Engineer: The target is an archaeal PadR family transcriptional regulator: MRGLLGFLILFLLSKKPMHGQEIADELAKRRGDKPSPGTIYPALKSLKYAGFLREEEKVGKTITYSLTPRGMKAFHIAKRRFTRTFLGVLS

The starting nanobody, numbered sequentially along its chain, is: QVQLQESGGGLVQPGGSLRLSCAASGSIASYDIVGWYRQAPGKQREPVAISLLGIFTLYAEPVKGRFTISRDNAQNKVYLQMNSLKPEDTAVYYCWLKKDDGSPGSWGQGTQVTVSS

Predicted starting complex, target first:
């Protein structure tokens, strides 16, 4: 799993609960290159097993994810790290 | 490594706007991190805007609300829209692209922006 992909999933879910399909679609639009289902769903599974996501609702095959309190904390830690790395780096 | 060339710089009056363009020699789709840096005379190059996949964007405090980074993967371009320009924005502006791995990022050649009456 990519550290950037995991961070972006946490970021999207920090704004609102989302379906797995919505997350995949949002990442596809912004990347300009569709991430495969074989990339997105293992990342969601990994974040869920780490305790960062929970399933809020399941209707048929559709699962809505949200951040847990631990996931929100992880998001803020990662956000601070990316901010320091990129805005603190001199070329 | 992809080759990058900025354009759209020039002389502009305070309060004016410029749109910088960064053209890549090849596909930019695999570059997860894109940014703009600037270097004023006698100063170190500093970050201006960094975009993580177009989803999460960081702006340096002096440019927040005035500058907007964007990308167009179909055209292999990255942009910086600069509004409400101030004399302290005078610098050479560089685009920068990096993959989410250990490889170094690629720098553009730079374009001069001069904000003066």
């Amino acid at each position: 799993m990519r550290g950037l992909l995991g961070f972006l999933i946490l970021f999207l879910l920090s704004k609102k609960p989302m379906h797995g399909q919505e997350i995949a679609d949002e990442l596809a639009k912004r990347r300009g290159d569709k991430p495969s289902p074989g990339t997105i769903y293992p990342a969601l599974k990994s974040l869920k097993y780490a305790g960062f996501l929970r399933e809020e609702e399941k209707v048929g095959k559709t699962i809505t994810y949200s951040l847990t309190p631990r996931g929100m904390k992880a998001f803020h830690i990662a956000k601070r790290r990316f901010t320091r790395t990129f805005l603190g780096v001199l070329s | 490594q992809v080759q990058l060339q900025e354009s759209g710089g020039g002389l502009v009056q305070p309060g004016g706007s410029l749109r910088l363009s960064c053209a890549a020699s090849g596909s930019i789709a695999s570059y997860d991190i894109v940014g703009w840096y600037r270097q004023a005379p006698g100063k170190q190059r500093e970050p201006v805007a960094i975009s993580l996949l177009g989803i999460f964007t960081l702006y340096a405090e002096p440019v927040k609300g005035r500058f907007t980074i964007s990308r167009d993967n179909a055209q292999n371009k990255v942009y910086l829209q600069m509004n409400s320009l101030k004399p302290e924005d005078t610098a050479v502006y560089y685009c920068w692209l990096k993959k989410d791995d250990g490889s170094p990022g690629s720098w553009g050649q730079g374009t001069q922006v001069t904000v003066s009456s």

Analyst: Every structure and binding outcome here is a computed estimate, not a measurement.

Engineer: The first candidate makes L52T and L53I in CDR2. Leu52 touches target Leu4, Phe7, Phe82 and Phe86, and Leu53 touches target Leu4, Leu8 and Arg31. Good idea or bad?

Analyst: Bad; predicted binding drops, and no reliable pose emerges. Both replacements branch near the backbone and threonine adds polarity, which may suit this greasy patch poorly. Their effects can't be separated.

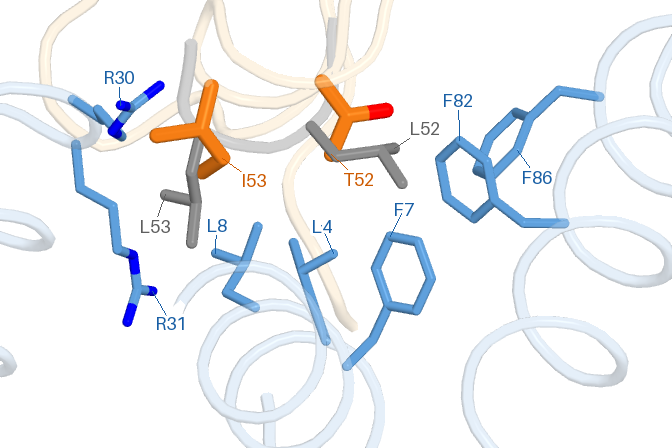
L52T and L53I near target Leu4, Arg31 and Phe86, with old side chains gray, new ones orange and target residues blue. Dashes in these pictures mark polar contacts in a single prediction; the text counts only contacts that most of the models share.

Engineer: CDR2's Ile50 rests on target Phe86. Would I50F be a step backward?

Analyst: No, a predicted step forward, and it becomes the baseline. The ring probably covers more hydrophobic surface: it reaches target Leu87 as well as Phe86, which binder Leu58 now also touches.

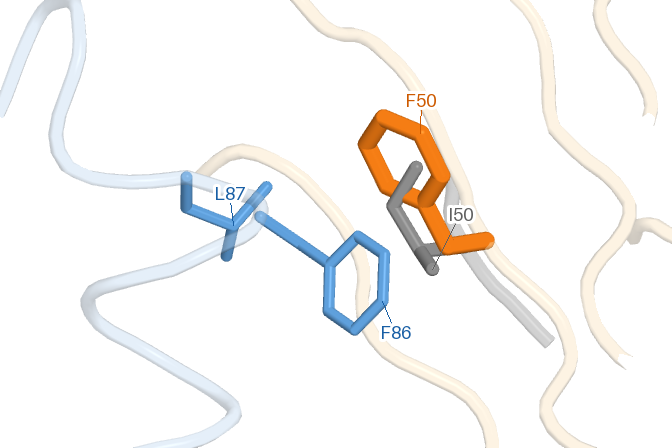
I50F beside target Phe86 and Leu87.

Engineer: With Phe50 against those two target residues, does F50Y tighten or loosen the modelled complex?

Analyst: It loosens it greatly, leaving the pose uncertain. The added hydroxyl may be buried without a hydrogen-bond partner.

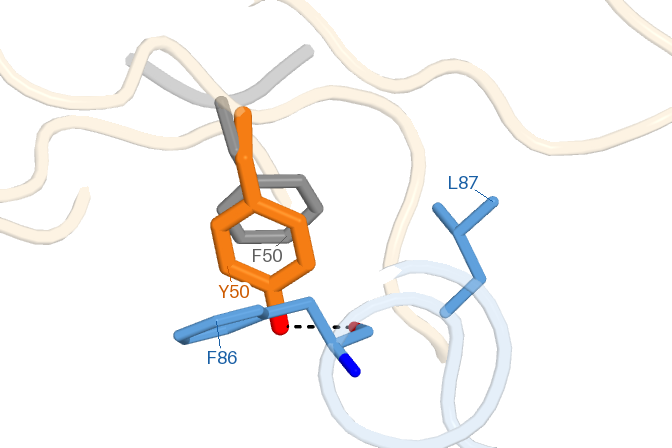
F50Y beside target Phe86 and Leu87.

Engineer: Phe56 in CDR2 meets target Phe7, Phe11 and Lys79. Does F56L reduce the binder's hold?

Analyst: Yes, the predicted hold is reduced, with no dependable placement. Leucine presumably can't replace a broad ring among the target's aromatics.

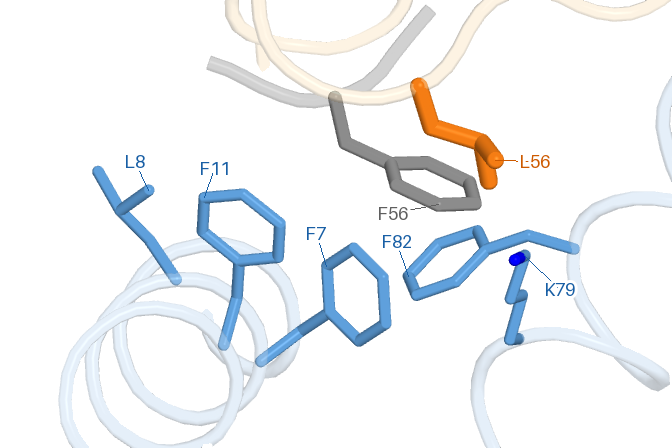
F56L near target Phe7, Phe11 and Lys79.

Engineer: Also in CDR2, Leu58 touches target Thr83 and Phe86, while Tyr59 grazes target Leu87. Are L58F and Y59F together a good idea?

Analyst: No, expected binding drops and the pose is unresolved. A ring at 58 might crowd the target helix, though the hydroxyl lost at 59 could also matter.

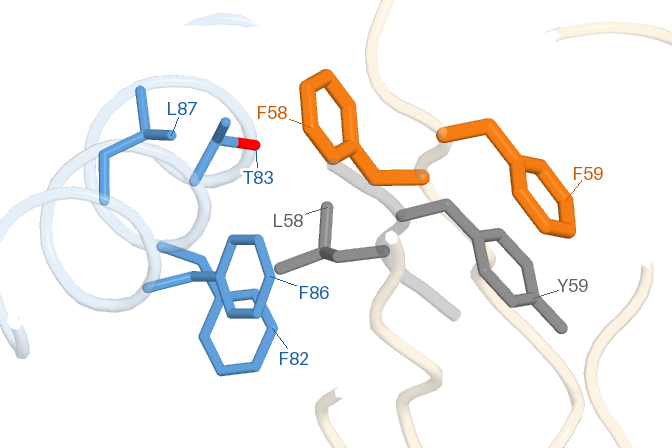
L58F and Y59F near target Thr83, Phe86 and Leu87.

Engineer: Back to Phe50, on target Phe86 and Leu87. Would F50L be a setback?

Analyst: Yes, a large one in the prediction, with no trustworthy pose. Hydrophobicity alone seems insufficient; the flat, nonpolar ring apparently fits best.

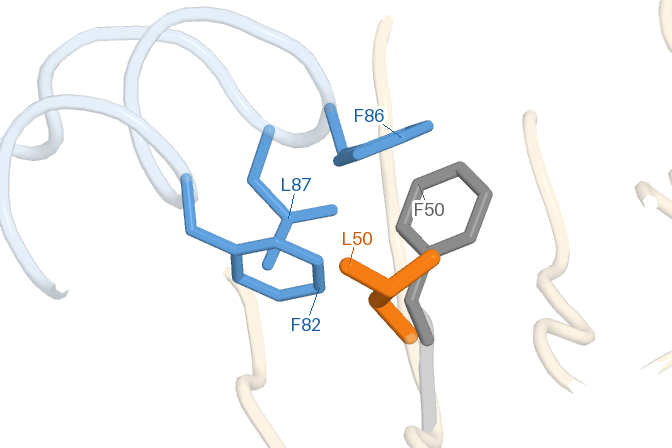
F50L near target Phe82, Phe86 and Leu87.

Engineer: CDR1's Ile33 contacts target Met1 and Phe86. Does I33L tighten or loosen the computed complex?

Analyst: It loosens it sharply, and the binder finds no convincing position. The two residues are the same size, so the branching pattern probably matters.

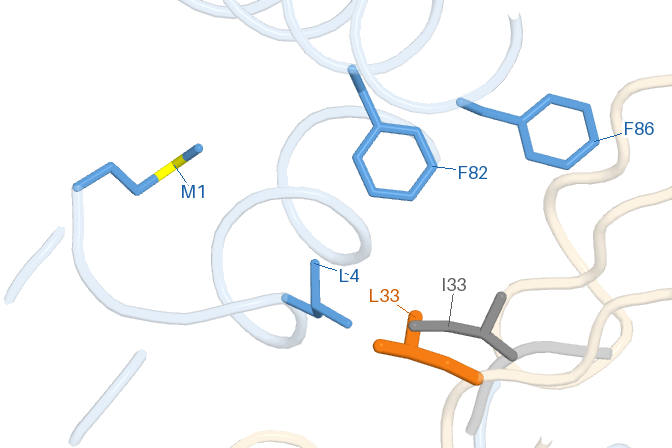
I33L near target Met1 and Phe86.

Engineer: Its neighbor Asp32 touches target Leu4 and forms a salt bridge with target Arg31. Does D32I weaken the hold?

Analyst: Yes, the predicted hold is much weaker and the pose unclear. Isoleucine can't form that salt bridge, which is the likely cost.

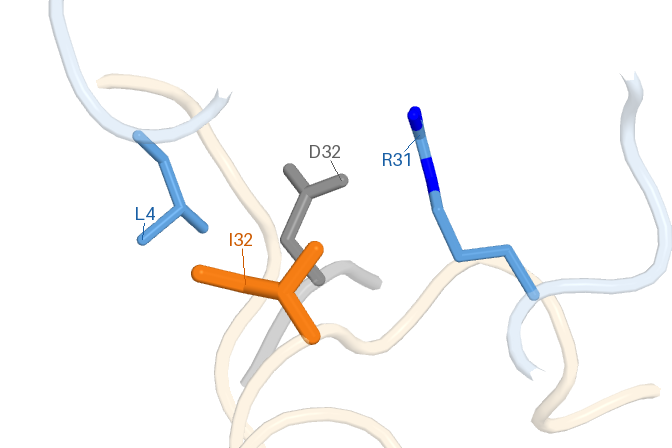
D32I beside target Leu4 and Arg31.

Engineer: Leu52 sits among target Leu4, Phe7, Phe82 and Phe86, and Phe56 against target Phe7, Phe11 and Lys79. L52I with F56V: good idea or bad?

Analyst: Bad; modelled binding falls steeply, without a reliable pose. Reshaping one hydrophobic side chain and shrinking the other may leave gaps, but this pair can't apportion the loss.

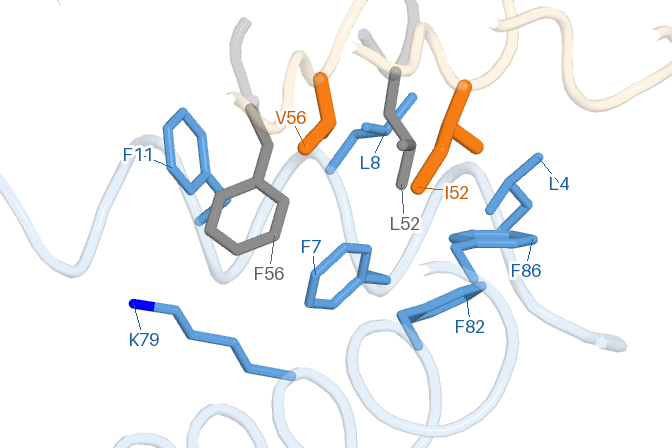
L52I and F56V near target Phe7, Phe11, Phe82 and Phe86.

Engineer: Would F56V alone, at that same target patch of Phe7, Phe11 and Lys79, be a step backward?

Analyst: Yes, a long predicted step back, again with no settled pose. Valine does worse than leucine did, suggesting that this position needs bulk and reach.

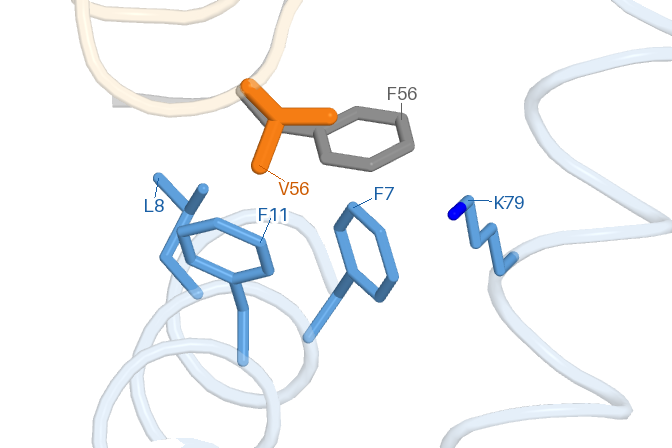
F56V near target Phe7, Phe11 and Lys79.

Engineer: Leu53 lies against target Leu4, Leu8 and Arg31. Does L53R tighten or loosen the modelled complex?

Analyst: It tightens it, giving a new baseline. Arginine keeps all three contacts, plausibly through its long carbon stem. It also brings a positive charge close to target Arg31, so the contacts don't explain the gain.

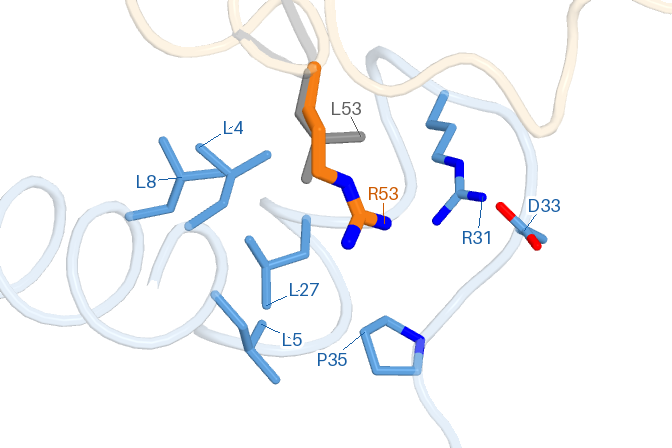
L53R near target Leu4, Leu8, Leu27 and Arg31.

Engineer: Asp100 in CDR3 touches target Met1 and Leu4. Does D100W reduce the hold?

Analyst: Yes, the computed hold is reduced. Tryptophan keeps target Leu4 and trades Met1 for Phe82. Binder Leu52 gains target Leu8 and binder Phe56 gains target Phe82, but Leu52 and Leu58 both lose target Phe86. The bulky ring may shift the binder off that patch.

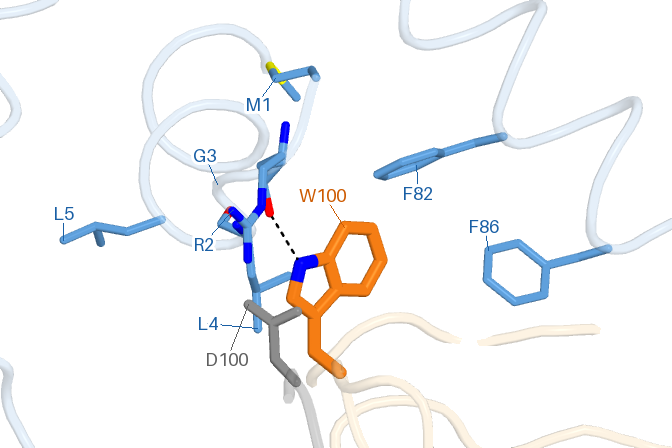
D100W near target Met1, Leu4 and Phe82.

Engineer: Phe50 covers target Phe86 and Leu87, and Leu52 covers target Leu4, Phe7, Phe82 and Phe86. Is F50K with L52V a good idea?

Analyst: No, predicted binding plunges and no credible pose remains. A charge on a hydrophobic surface and a shorter neighbor could each contribute.

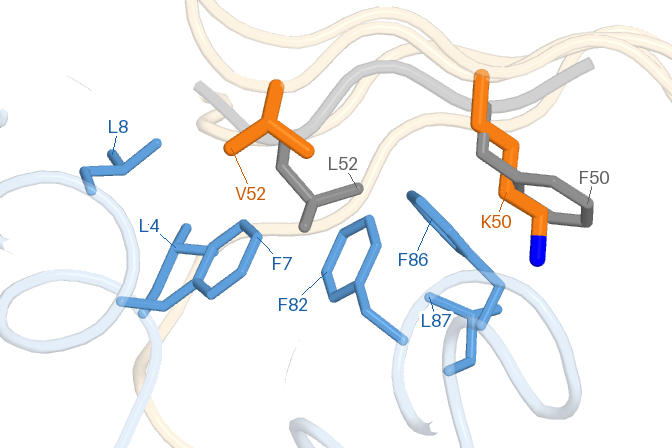
F50K and L52V near target Phe7, Phe82, Phe86 and Leu87.

Engineer: Leu58 now touches target Thr83, Phe86 and Leu87. Would L58I be a step backward?

Analyst: More like standing still in the prediction, so the baseline keeps leucine. Isoleucine retains those contacts and adds target Phe82. This spot seems to accept either shape.

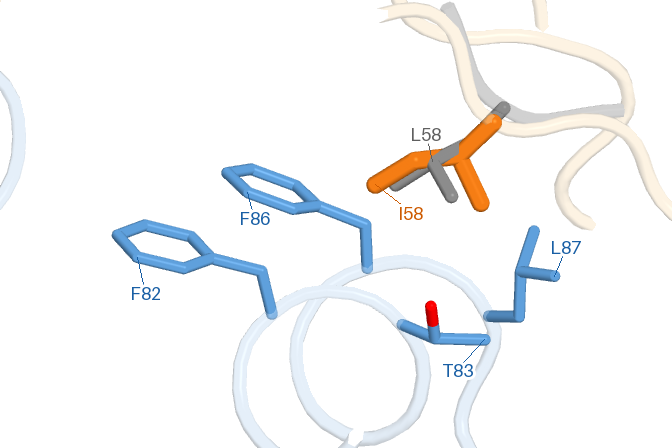
L58I near target Phe82, Thr83, Phe86 and Leu87.

Engineer: Ile33 rests on target Phe86, and Leu58 on target Thr83, Phe86 and Leu87. Do I33L and L58G together tighten or loosen the computed complex?

Analyst: They loosen it substantially. Leu33 still meets target Phe86, but Gly58 makes no lasting contact and binder Phe50 loses target Leu87. Binder Tyr37 gains target Val89, Leu90 and a hydrogen bond to Phe86's backbone, apparently without compensating. I33L was already costly alone, so glycine's share is unclear.

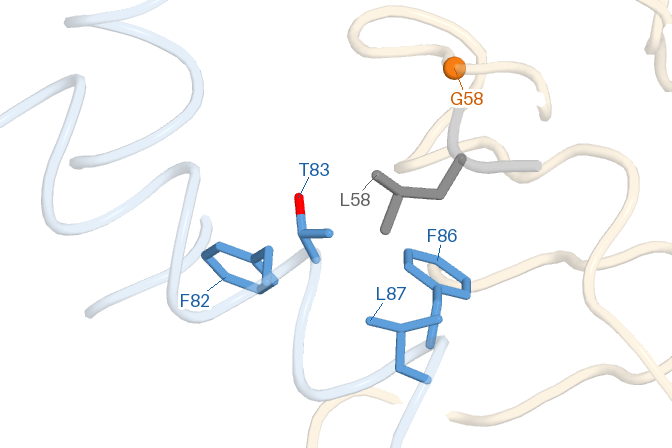
L58G near target Thr83, Phe86 and Leu87.

Engineer: Leu52 meets target Leu4, Phe7, Phe82 and Phe86, and Tyr59 only brushes target Leu87. Does L52I with Y59I reduce the hold?

Analyst: Yes, the expected hold weakens. Ile52 loses target Phe7 and Phe86, Ile59 stays marginal, and binder Leu58 picks up target Phe82. The thinner packing at 52 is a plausible cause, though it isn't isolated.

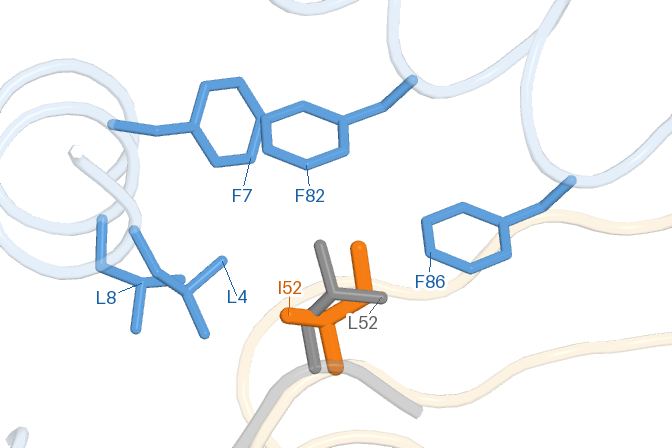
L52I near target Leu4, Phe7, Phe82 and Phe86.

Engineer: Arg53 lies along target Leu4, Leu8 and Arg31, close to the last one's positive charge. R53W: good idea or bad?

Analyst: Bad; predicted binding drops sharply and the pose is uncertain. A wide, rigid ring may not fit where leucine and flexible arginine do.

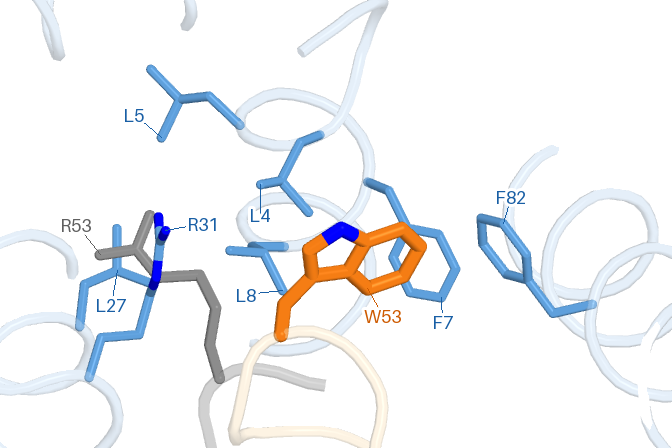
R53W near target Leu4, Leu8, Leu27 and Arg31.

Engineer: In CDR2, Thr57 has no persistent target contact and Tyr59 skims target Leu87. Would T57M with Y59H be a step backward?

Analyst: No, a predicted step forward, and both join the baseline. Neither gains a direct contact, but binder Arg53 now hydrogen-bonds to the backbone of target Leu27. The pair may subtly reposition the loop, and neither can be credited alone.

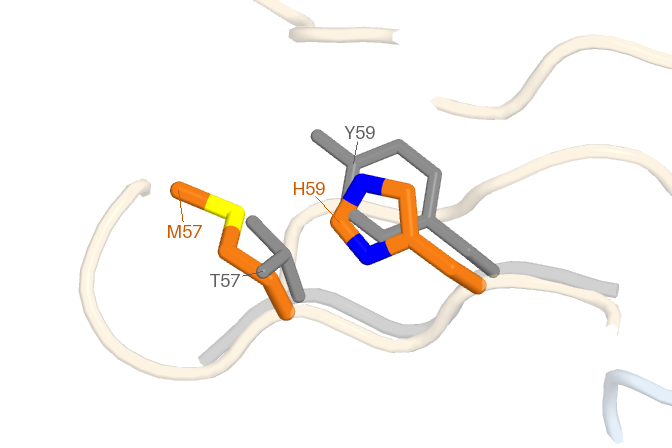
T57M and Y59H, with no target residue near enough to be drawn.

Engineer: CDR2's Gly54 has only a glancing contact with target Arg30. Does G54Y tighten or loosen the modelled complex?

Analyst: It loosens it greatly. Tyrosine lies against target Arg30 and hydrogen-bonds to its backbone, and binder Pro47 gains target Phe86. However, binder Arg53 loses target Leu4, and binder Asn73 loses its hydrogen bond to target Arg31's backbone. The loop may need glycine's small size or flexibility.

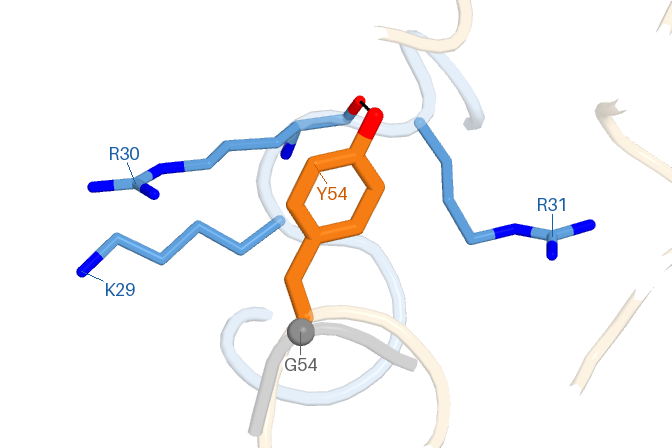
G54Y near target Lys29, Arg30 and Arg31.

Engineer: Which design comes out best overall?

Analyst: The one carrying I50F, L53R, T57M and Y59H. It is predicted to bind far better than the start, with moderate confidence in the interface. Its sequence is: QVQLQESGGGLVQPGGSLRLSCAASGSIASYDIVGWYRQAPGKQREPVAFSLRGIFMLHAEPVKGRFTISRDNAQNKVYLQMNSLKPEDTAVYYCWLKKDDGSPGSWGQGTQVTVSS

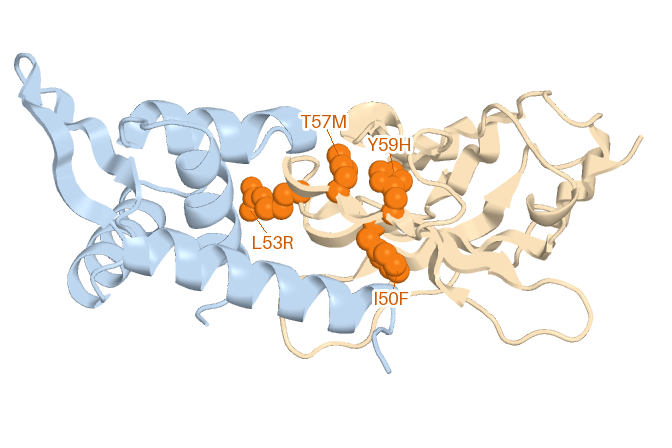
The final complex, with the target pale blue, the binder pale orange and side chains that differ from the start as orange spheres.

Engineer: What does this target want from a binder?

Analyst: The predictions favor closely fitted hydrophobic side chains, mostly from CDR2, against its helices. On the binder, that means phenylalanine at 50 over target Phe86 and Leu87, leucine at 52 among target Leu4, Phe7, Phe82 and Phe86, and phenylalanine at 56 against target Phe7 and Phe11. Position 33 prefers isoleucine, while 58 takes leucine or isoleucine. Binder Ile55 and Trp96 add packing but were never varied.

Around target Arg31, the predictions favor aspartate at binder position 32 for the salt bridge, flexible arginine at 53 and glycine at 54. Methionine at 57 with histidine at 59 seems to help indirectly. They disfavor polar groups at 50, smaller side chains at 56, and bulky rings at 53, 54 or 100, where even new contacts can come at the expense of existing ones.